# Fitting a minibinder to a plant superoxide dismutase

How can a small helical protein grip a surface that is part oily and part charged? That is the problem at this site on a flowering-plant Cu-Zn superoxide dismutase, where aromatic rings lie close to acidic side chains. The rings offer surface to bury, while the acids are costly to strip of water without a polar partner.

Target sequence: MVKAVAVLGSSEGVKGTIYFTQEVDAPTTVTGSISGLKPGLHGFHVHALGDTTNGCMSTGPHFNPAAKEHGAPEDENRHAGDLGNVTVGDDGEFFMFSNLMWLFFLQQIPLTGVHSIIGRAVVVHGDPDDLGKGGHELSTSTGNAGGRVACGIIGLQG

Starting binder: QSLSEIVRKIYRKLARILREYFQKKYLKSKNKGNSRQIAKLYQKIMKILFAVFKILMKIAEKLDQ

Predicted structure:
């Protein structure tokens, strides 16, 4: 079992902690909490670089080792880092549906090997990810998810 | 198209349908207790679905040989 964690920070009051757990030959599960997000959907992705030297902008593009287009978590044509949206209710409570946990059984975000997400970044966005289906010029690249409102480097956890 | 590919395709479609349904219900909920129960029900359903999918994938991979 490998454990990883990203502590999310922001200049906009968004903060949280995202946990990754992977048992041998099993999908990576994703759990956590985020506070400070407005109600609705927010794009949620693994970005290629664990580099926060310029806030969340230095984390680079979505993690995409297979050189695919942006898509929904369930799509075959998707970036490895395309984890869809997190959901925030009207009461401000954040919930990450377990759909993220086992949609990753496709081995898109492993914690070991050449495509490991360790040392990369989690980024949460201000707007909904249109899952590649929004018809915008950015739909097939970023999901038109808007600005990066919080991020954190993915590190090993004991 | 192999049996393994068919099983994966069906699973992806069903997973998408369930995610969209429960996400919509969660966003419409104005009560923290109801929102939490919606999320827990989703988690239970998806655990069962994943367990069934694992069995079907083992069978499909064996038959694809």
């Amino acid at each position: 079992m490998v454990k990883a964690v990203a502590v999310l920070g922001s200049s906009e009051g968004v903060k949280g902690t995202i946990y990754f757990t992977q048992e041998v030959d099993a999908p990576t599960t994703v759990t956590g909490s985020i506070s400070g997000l407005k109600p609705g959907l927010h794009g949620f992705h693994v970005h290629a670089l664990g580099d926060t030297t310029n806030g969340c902008m230095s984390t680079g593009p979505h993690f995409n080792p297979a050189a695919k287009e942006h898509g929904a978590p369930e799509d075959e044509n998707r970036h490895a880092g395309d984890l869809g949206n997190v959901t925030v209710g009207d009461d401000g409570e954040f919930f990450m549906f377990s759909n993220l946990m086992w949609l990753f059984f496709l081995q898109q975000i492993p914690l070991t090997g050449v495509h490991s997400i360790i040392g990369r970044a989690v980024v949460v966005h201000g707007d909904p990810d249109d899952l590649g289906k929004g018809g915008h010029e950015l739909s097939t690249s970023t999901g038109n998810a808007g600005g990066r409102v919080a991020c954190g480097i993915i590190g090993l956890q004991g | 198209q192999s049996l393994s590919e068919i099983v994966r395709k069906i699973y992806r479609k069903l997973a998408r349908i369930l995610r969209e349904y429960f996400q919509k219900k969660y966003l419409k909920s104005k009560n923290k207790g109801n929102s939490r129960q919606i999320a827990k029900l989703y988690q239970k359903i998806m655990k069962i679905l994943f367990a069934v999918f694992k069995i079907l994938m083992k069978i499909a991979e064996k038959l694809d040989q």

The binder begins with helix 1 running from target Trp102 past Glu74 to Leu41, and helix 2 returning by Phe95 and Phe97. All structures and binding outcomes here are computed, and none is confirmed by measurement. Each variant is built on the current lead and compared with it.

## The aromatic loop and its surroundings

Is the R8D, Y11W variant a downgrade from the starting binder?

Prediction: No, an upgrade, and it becomes the current lead. Binder Arg8 has no steady partner, whereas Asp8 lies against target Phe104. Tyr11 rests on target Trp102, while the larger Trp11 only brushes it. Binder Lys30 also gains a salt bridge to target Asp90. Neither change can be credited alone.

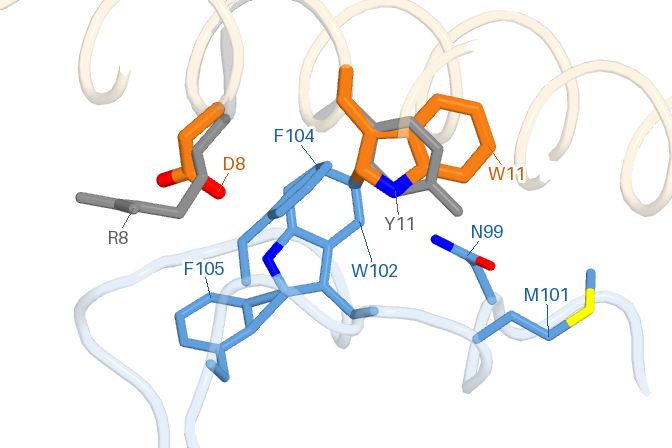
Y11W and R8D near target Trp102 and Phe104, with old side chains gray, new ones orange and target residues blue. The close-ups each come from a single predicted structure, whose polar contacts are dashed; the text follows the consensus of the predictions, so the two can differ.

What happens to binding with A39L?

Prediction: It weakens, so Ala39 stays. Both side chains sit against target Phe95 from helix 2, so the contacts do not explain the loss. Leucine may be too bulky there.

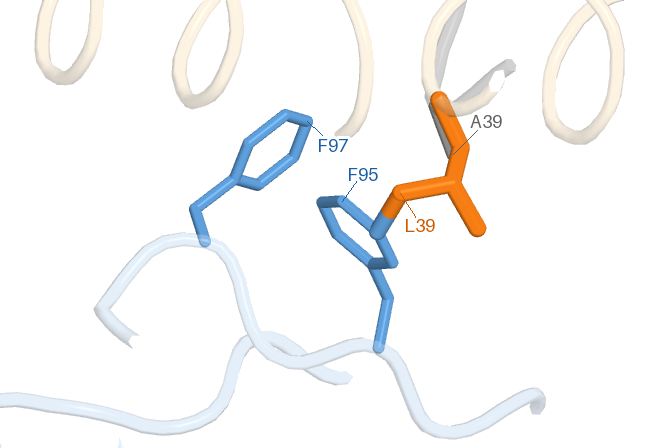
A39L beside target Phe95 and Phe97.

Is the M46E, F50E, F53L variant a gain or a loss?

Prediction: Seemingly a loss, and it is dropped. Binder Phe50 covers target Pro27, Met101 and Leu103, but Glu50 only grazes Met101. Position 46 shifts from target Asn99 to Ser98 and Met101, and Leu53 finds Phe105. Putting two acids beside an oily loop may be costly, though the individual effects are unresolved.

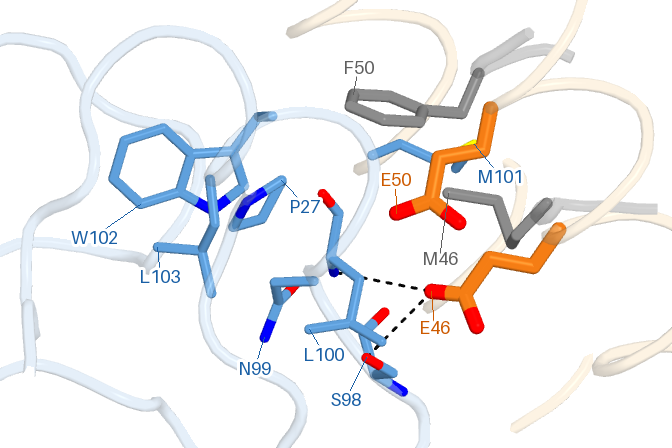
M46E and F50E near target Pro27, Asn99, Met101 and Leu103.

Would R12A bind better or worse than the current lead?

Prediction: Worse, so Arg12 remains. This helix 1 arginine reaches target Glu74, Glu76 and Phe105, while alanine scarcely meets Glu74. A long, positive side chain plausibly suits this acidic loop.

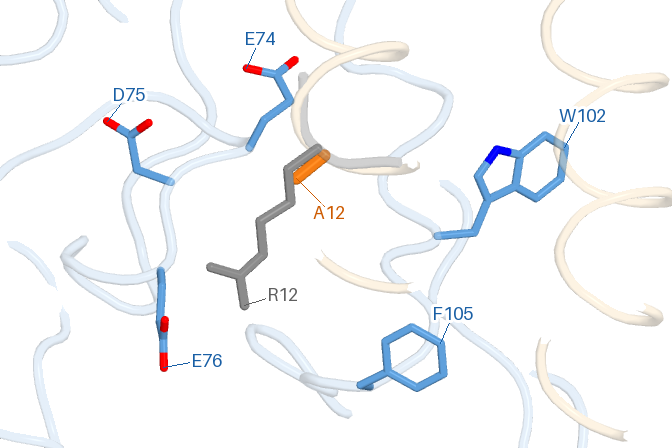
R12A near target Glu74, Glu76 and Phe105.

## Along the two helices

Should Q23E count as a downgrade?

Prediction: No, an upgrade, and Glu23 is carried forward. Like glutamine, it lies against target Leu41 and Phe97, so its own contacts do not explain the gain. Elsewhere, binder Trp11 gains a hydrogen bond to the backbone of target Trp102, suggesting a small resettling of the interface.

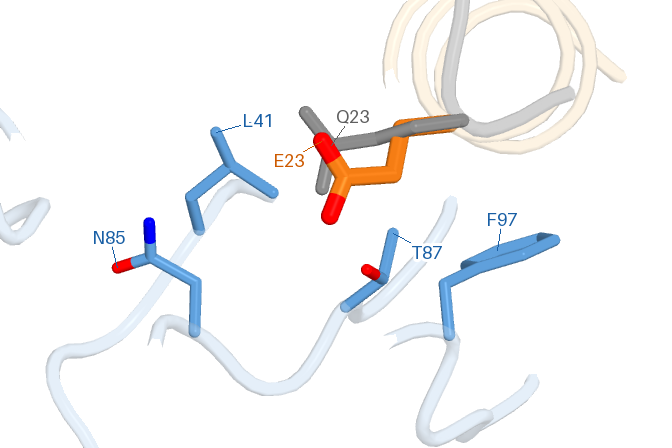
Q23E beside target Leu41 and Phe97.

How does binding respond to W11T, R12H and R16E together?

Prediction: It gets much weaker, and the lead stands. Binder Thr11 and His12 lack the hydrogen bonds that Trp11 and Arg12 make to the backbone of target Trp102 and Glu74, respectively. Binder Arg16 forms a salt bridge with target Asp75, whereas Glu16 brings a like charge near it. Repulsion probably adds to the cost of the lost bonds.

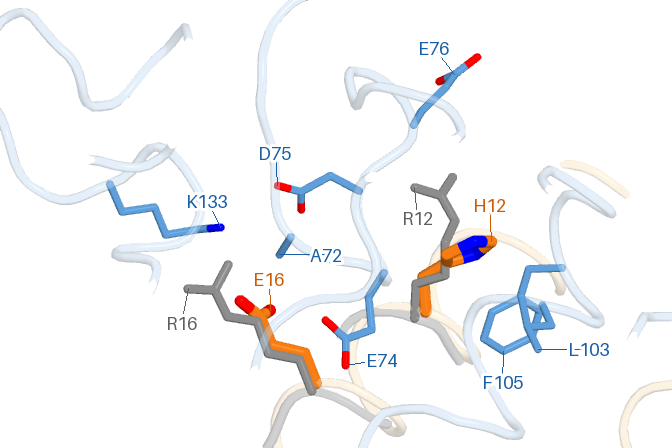
R12H and R16E near target Glu74, Asp75 and Glu76.

Is W11Y a gain or a loss?

Prediction: Apparently a loss, so Trp11 is kept. Tyrosine rests on target Trp102 but gives up tryptophan's backbone hydrogen bond and its contact with Phe104. Binder Phe53 and Lys54 also leave Phe104. In this lead, tryptophan may help organize the packing around that ring.

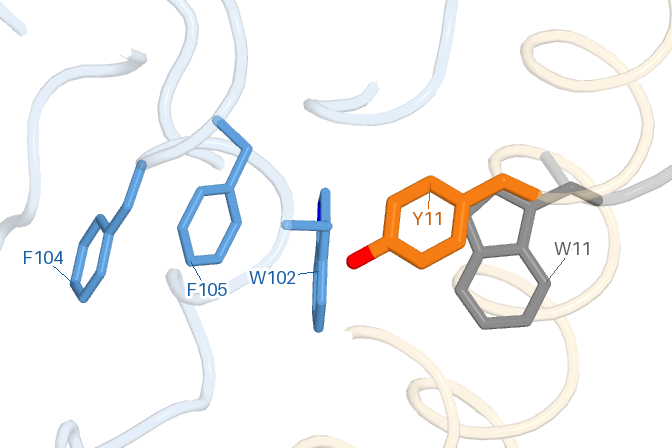
W11Y near target Trp102 and Phe104.

Would F53E bind better or worse?

Prediction: Worse, and it is set aside. Binder Phe53 lies against target Phe104, which glutamate hardly reaches. A charged group is probably a poor substitute for one ring against another. Binder Trp11 and Tyr26 also lose hydrogen bonds to the target backbone.

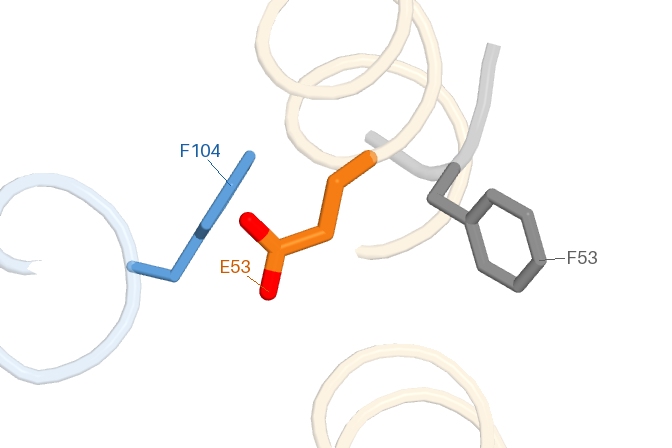
F53E beside target Phe104.

## The anchor points of helix 1

Is L27K a step down from the current lead?

Prediction: Yes, a downgrade, so Leu27 stays. Near the end of helix 1, leucine nestles against target Gly40, Leu41 and Thr87. Lysine loses Leu41 and only skims the neighborhood. This patch seems to prefer a compact hydrocarbon to a flexible, charged chain.

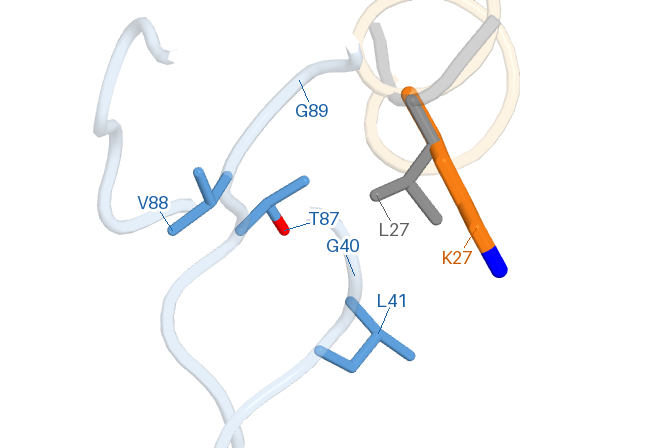
L27K near target Gly40, Leu41 and Thr87.

What do W11F and L27I do to binding?

Prediction: It is roughly unchanged, and the lead is retained. Binder Ile27 keeps leucine's partners and adds a hydrogen bond between its backbone and that of target Asp90. Phe11 loses the bond to target Trp102 and moves from Phe104 to Phe105. Both changes preserve hydrophobic character and may be tolerated, or their effects may cancel.

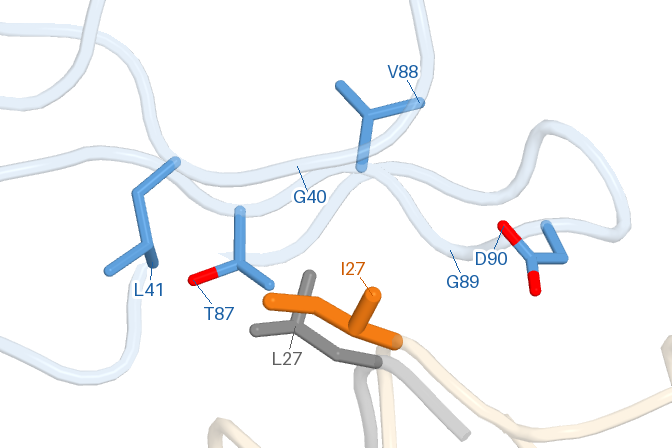
L27I near target Gly40, Leu41, Thr87 and Asp90.

Is the R12D, F22H, F53V variant a gain or a loss?

Prediction: Seemingly a large loss, and it is discarded. The variant has no reliably modelled placement, so its contacts are unknown. It replaces the binder's arginine near target Glu74 with an acid, and its phenylalanines on target Phe97 and Phe104 with smaller residues. Repulsion and poorer packing could both contribute.

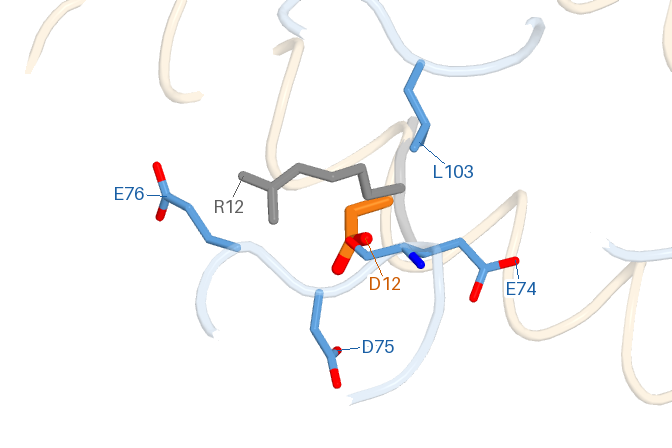
R12D laid onto the current lead's pose, near target Glu74, Asp75 and Glu76.

Would R12Y bind better or worse?

Prediction: Far worse, so arginine stays. Binder Tyr12 still touches target Glu74 and Leu103, but trades a hydrogen bond to the Glu74 backbone for one to the Leu106 backbone. Since alanine also fares worse, bulk alone seems insufficient, and the positive charge probably matters.

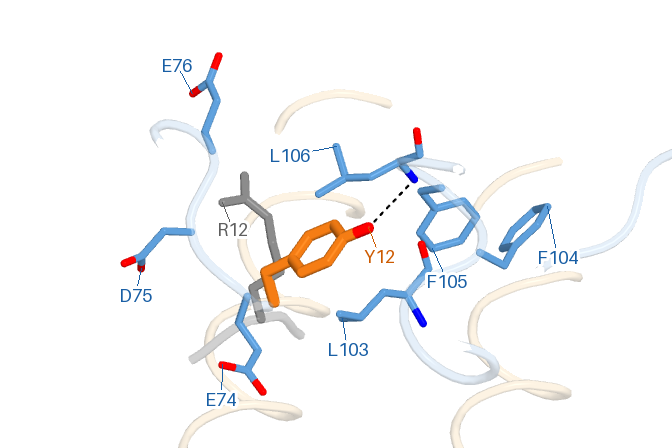
R12Y near target Glu74, Leu103 and Leu106.

## The surface around target Glu93 and Phe95

Is the Y26V, S35R, F50E variant a downgrade?

Prediction: No, an upgrade, and all three changes enter the current lead. Binder Ser35 hydrogen-bonds to target Asp91, whereas Arg35 forms salt bridges with Asp91 and Glu93 and lies on Phe95. Val26 keeps target Phe95 and Phe97 but sheds tyrosine's wider packing and backbone bonds. Glu50 gives up phenylalanine's contacts with target Trp102 and Phe104, and Trp11 loses its backbone bond.

The new charge pairing may outweigh these losses, though no change is isolated. F50E has now appeared in both a loss and a gain, leaving its own effect open.

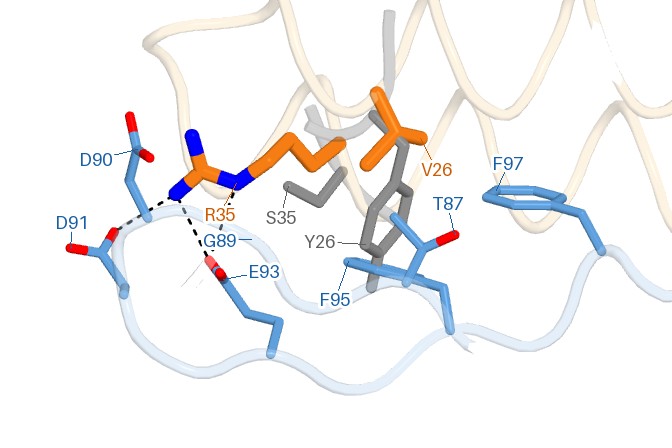
Y26V and S35R near target Asp91, Glu93, Phe95 and Phe97.

What happens to binding with R16Q, A39L and K54A?

Prediction: It weakens, and none is kept. Binder Gln16 still meets target Glu74, but without a positive charge, and Ala54 loses lysine's contact with target Trp102. Leu39 touches the same target rings as alanine, Phe95 and Phe97. Its earlier loss as a lone change makes it a plausible contributor.

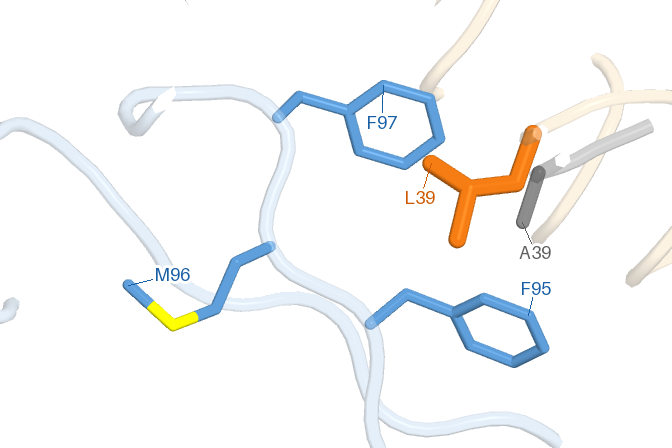
A39L beside target Phe95 and Phe97.

Is the E5R, L27Y, R35T variant a gain or a loss?

Prediction: Apparently a heavy loss, leaving the lead in place. Binder Thr35 hydrogen-bonds to target Asp91 but cannot replace arginine's salt bridges. Tyr27 keeps target Gly40 while losing Leu41 and Thr87. Position 5 goes from grazing target Phe105 to having no steady partner, so the other two changes are likelier causes.

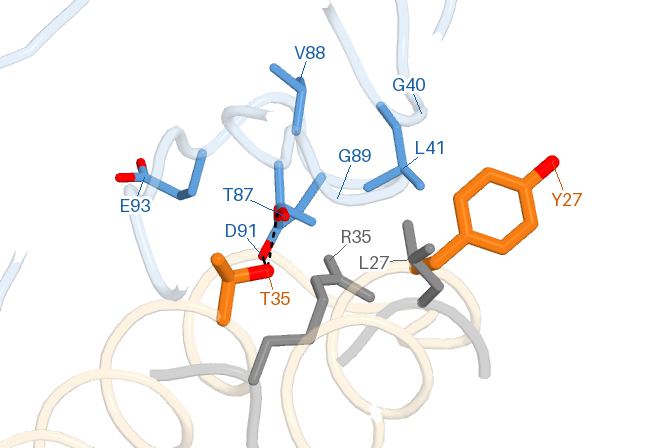
R35T and L27Y near target Gly40, Leu41, Thr87, Asp91 and Glu93.

Would R35K with R36Y bind better or worse?

Prediction: About the same, so the lead carries on. Binder Lys35 keeps the salt bridge to target Glu93 and exchanges Asp91 for Asp90. Tyr36 lies against target Glu93 and Phe95, where Arg36 only brushes Phe95. Either long, positive residue appears workable at position 35.

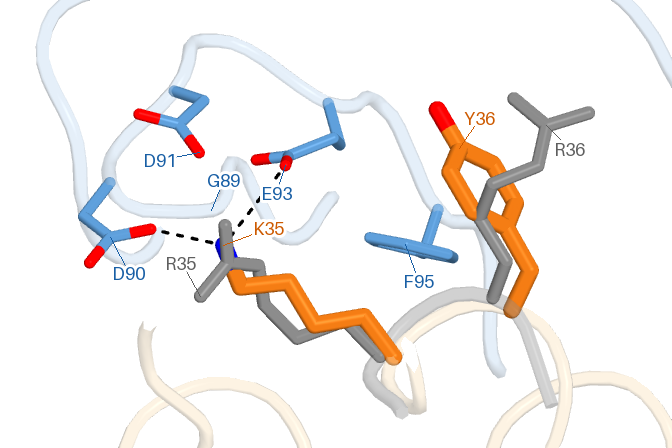
R35K and R36Y near target Asp90, Asp91, Glu93 and Phe95.

## The face of helix 1

In the current lead, is W11Y a downgrade?

Prediction: No, essentially a lateral move, and Trp11 stays. Binder Tyr11 keeps target Met101 and loses Phe104. Tryptophan no longer has its backbone hydrogen bond to give up, which may be why this change costs less than before.

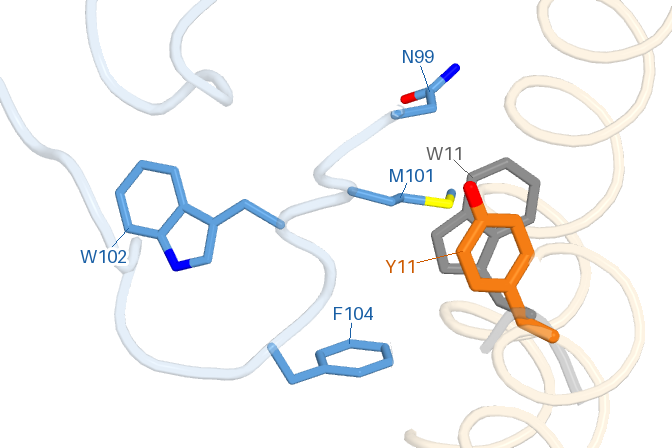
W11Y near target Met101 and Phe104.

What do E23D and A39P do to binding?

Prediction: It falls sharply, and both are rejected. The shorter binder Asp23 hydrogen-bonds to target Thr87 but loses Leu41. Pro39 keeps alanine's partners, yet lacks the backbone NH that a helix needs and may distort helix 2. Nearby binder Arg35 loses its salt bridge to target Glu93.

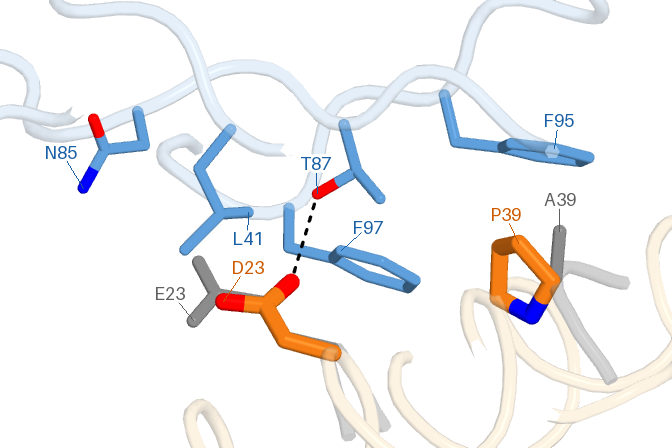
E23D and A39P near target Leu41, Thr87, Phe95 and Phe97.

Is the R12H, E23N variant a gain or a loss?

Prediction: Seemingly a large loss, so the lead is unchanged. Binder His12, probably mostly uncharged, keeps target Leu103 but leaves Glu76 for Glu74 and Trp102. Asn23, like Asp23, trades target Leu41 for a hydrogen bond to Thr87. Lost charge and shorter reach could both matter, despite a new salt bridge from binder Arg16 to target Glu74.

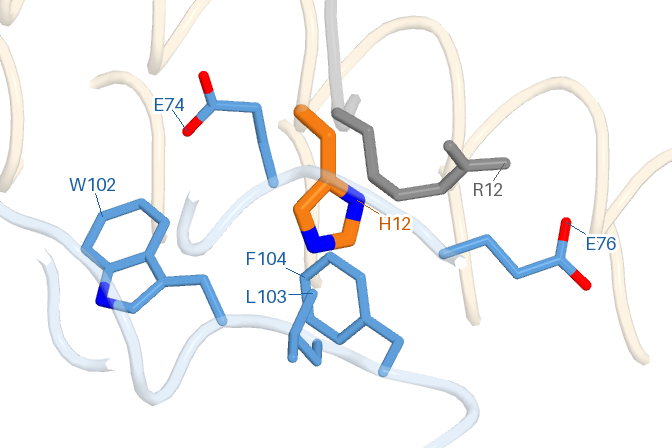
R12H near target Glu74, Glu76, Trp102 and Leu103.

## The whole interface

The best design overall carries R8D, Y11W, Q23E, Y26V, S35R and F50E. It is predicted to bind far better than the starting binder, with a confidently modelled interface.

Final binder: QSLSEIVDKIWRKLARILREYFEKKVLKSKNKGNRRQIAKLYQKIMKILEAVFKILMKIAEKLDQ

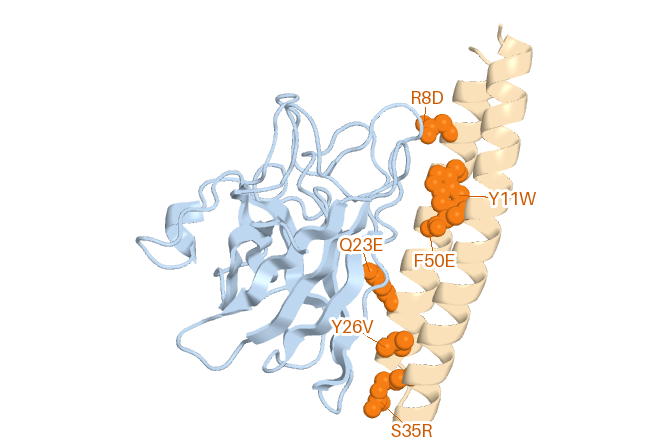
The final complex, with the target pale blue, the binder pale orange and side chains that differ from the start as orange spheres.

What does this target want from a binder?

The predictions favor positive side chains facing both acidic patches: Arg12, accompanied by Arg16 and Arg19, near target Glu74 and Glu76, and arginine or lysine at 35 near target Glu93. Arg12 has the firmest support, since every variant replacing it fares worse.

They also favor hydrophobic cover, with leucine or perhaps isoleucine at 27 against target Gly40, Leu41 and Thr87, and aromatic rings at 11 and 53 by target Phe104. Binder Phe22, Val26 and Tyr42 cover target Phe97. Glutamate is favored at 23, where it reaches target Leu41, and a small alanine at 39.

The predictions argue against lysine at 27, glutamate at 53 and leucine at 39. Evidence from combined changes also discourages acids at 12 or 16, shorter side chains at 23 or 35, tyrosine at 27 and proline at 39.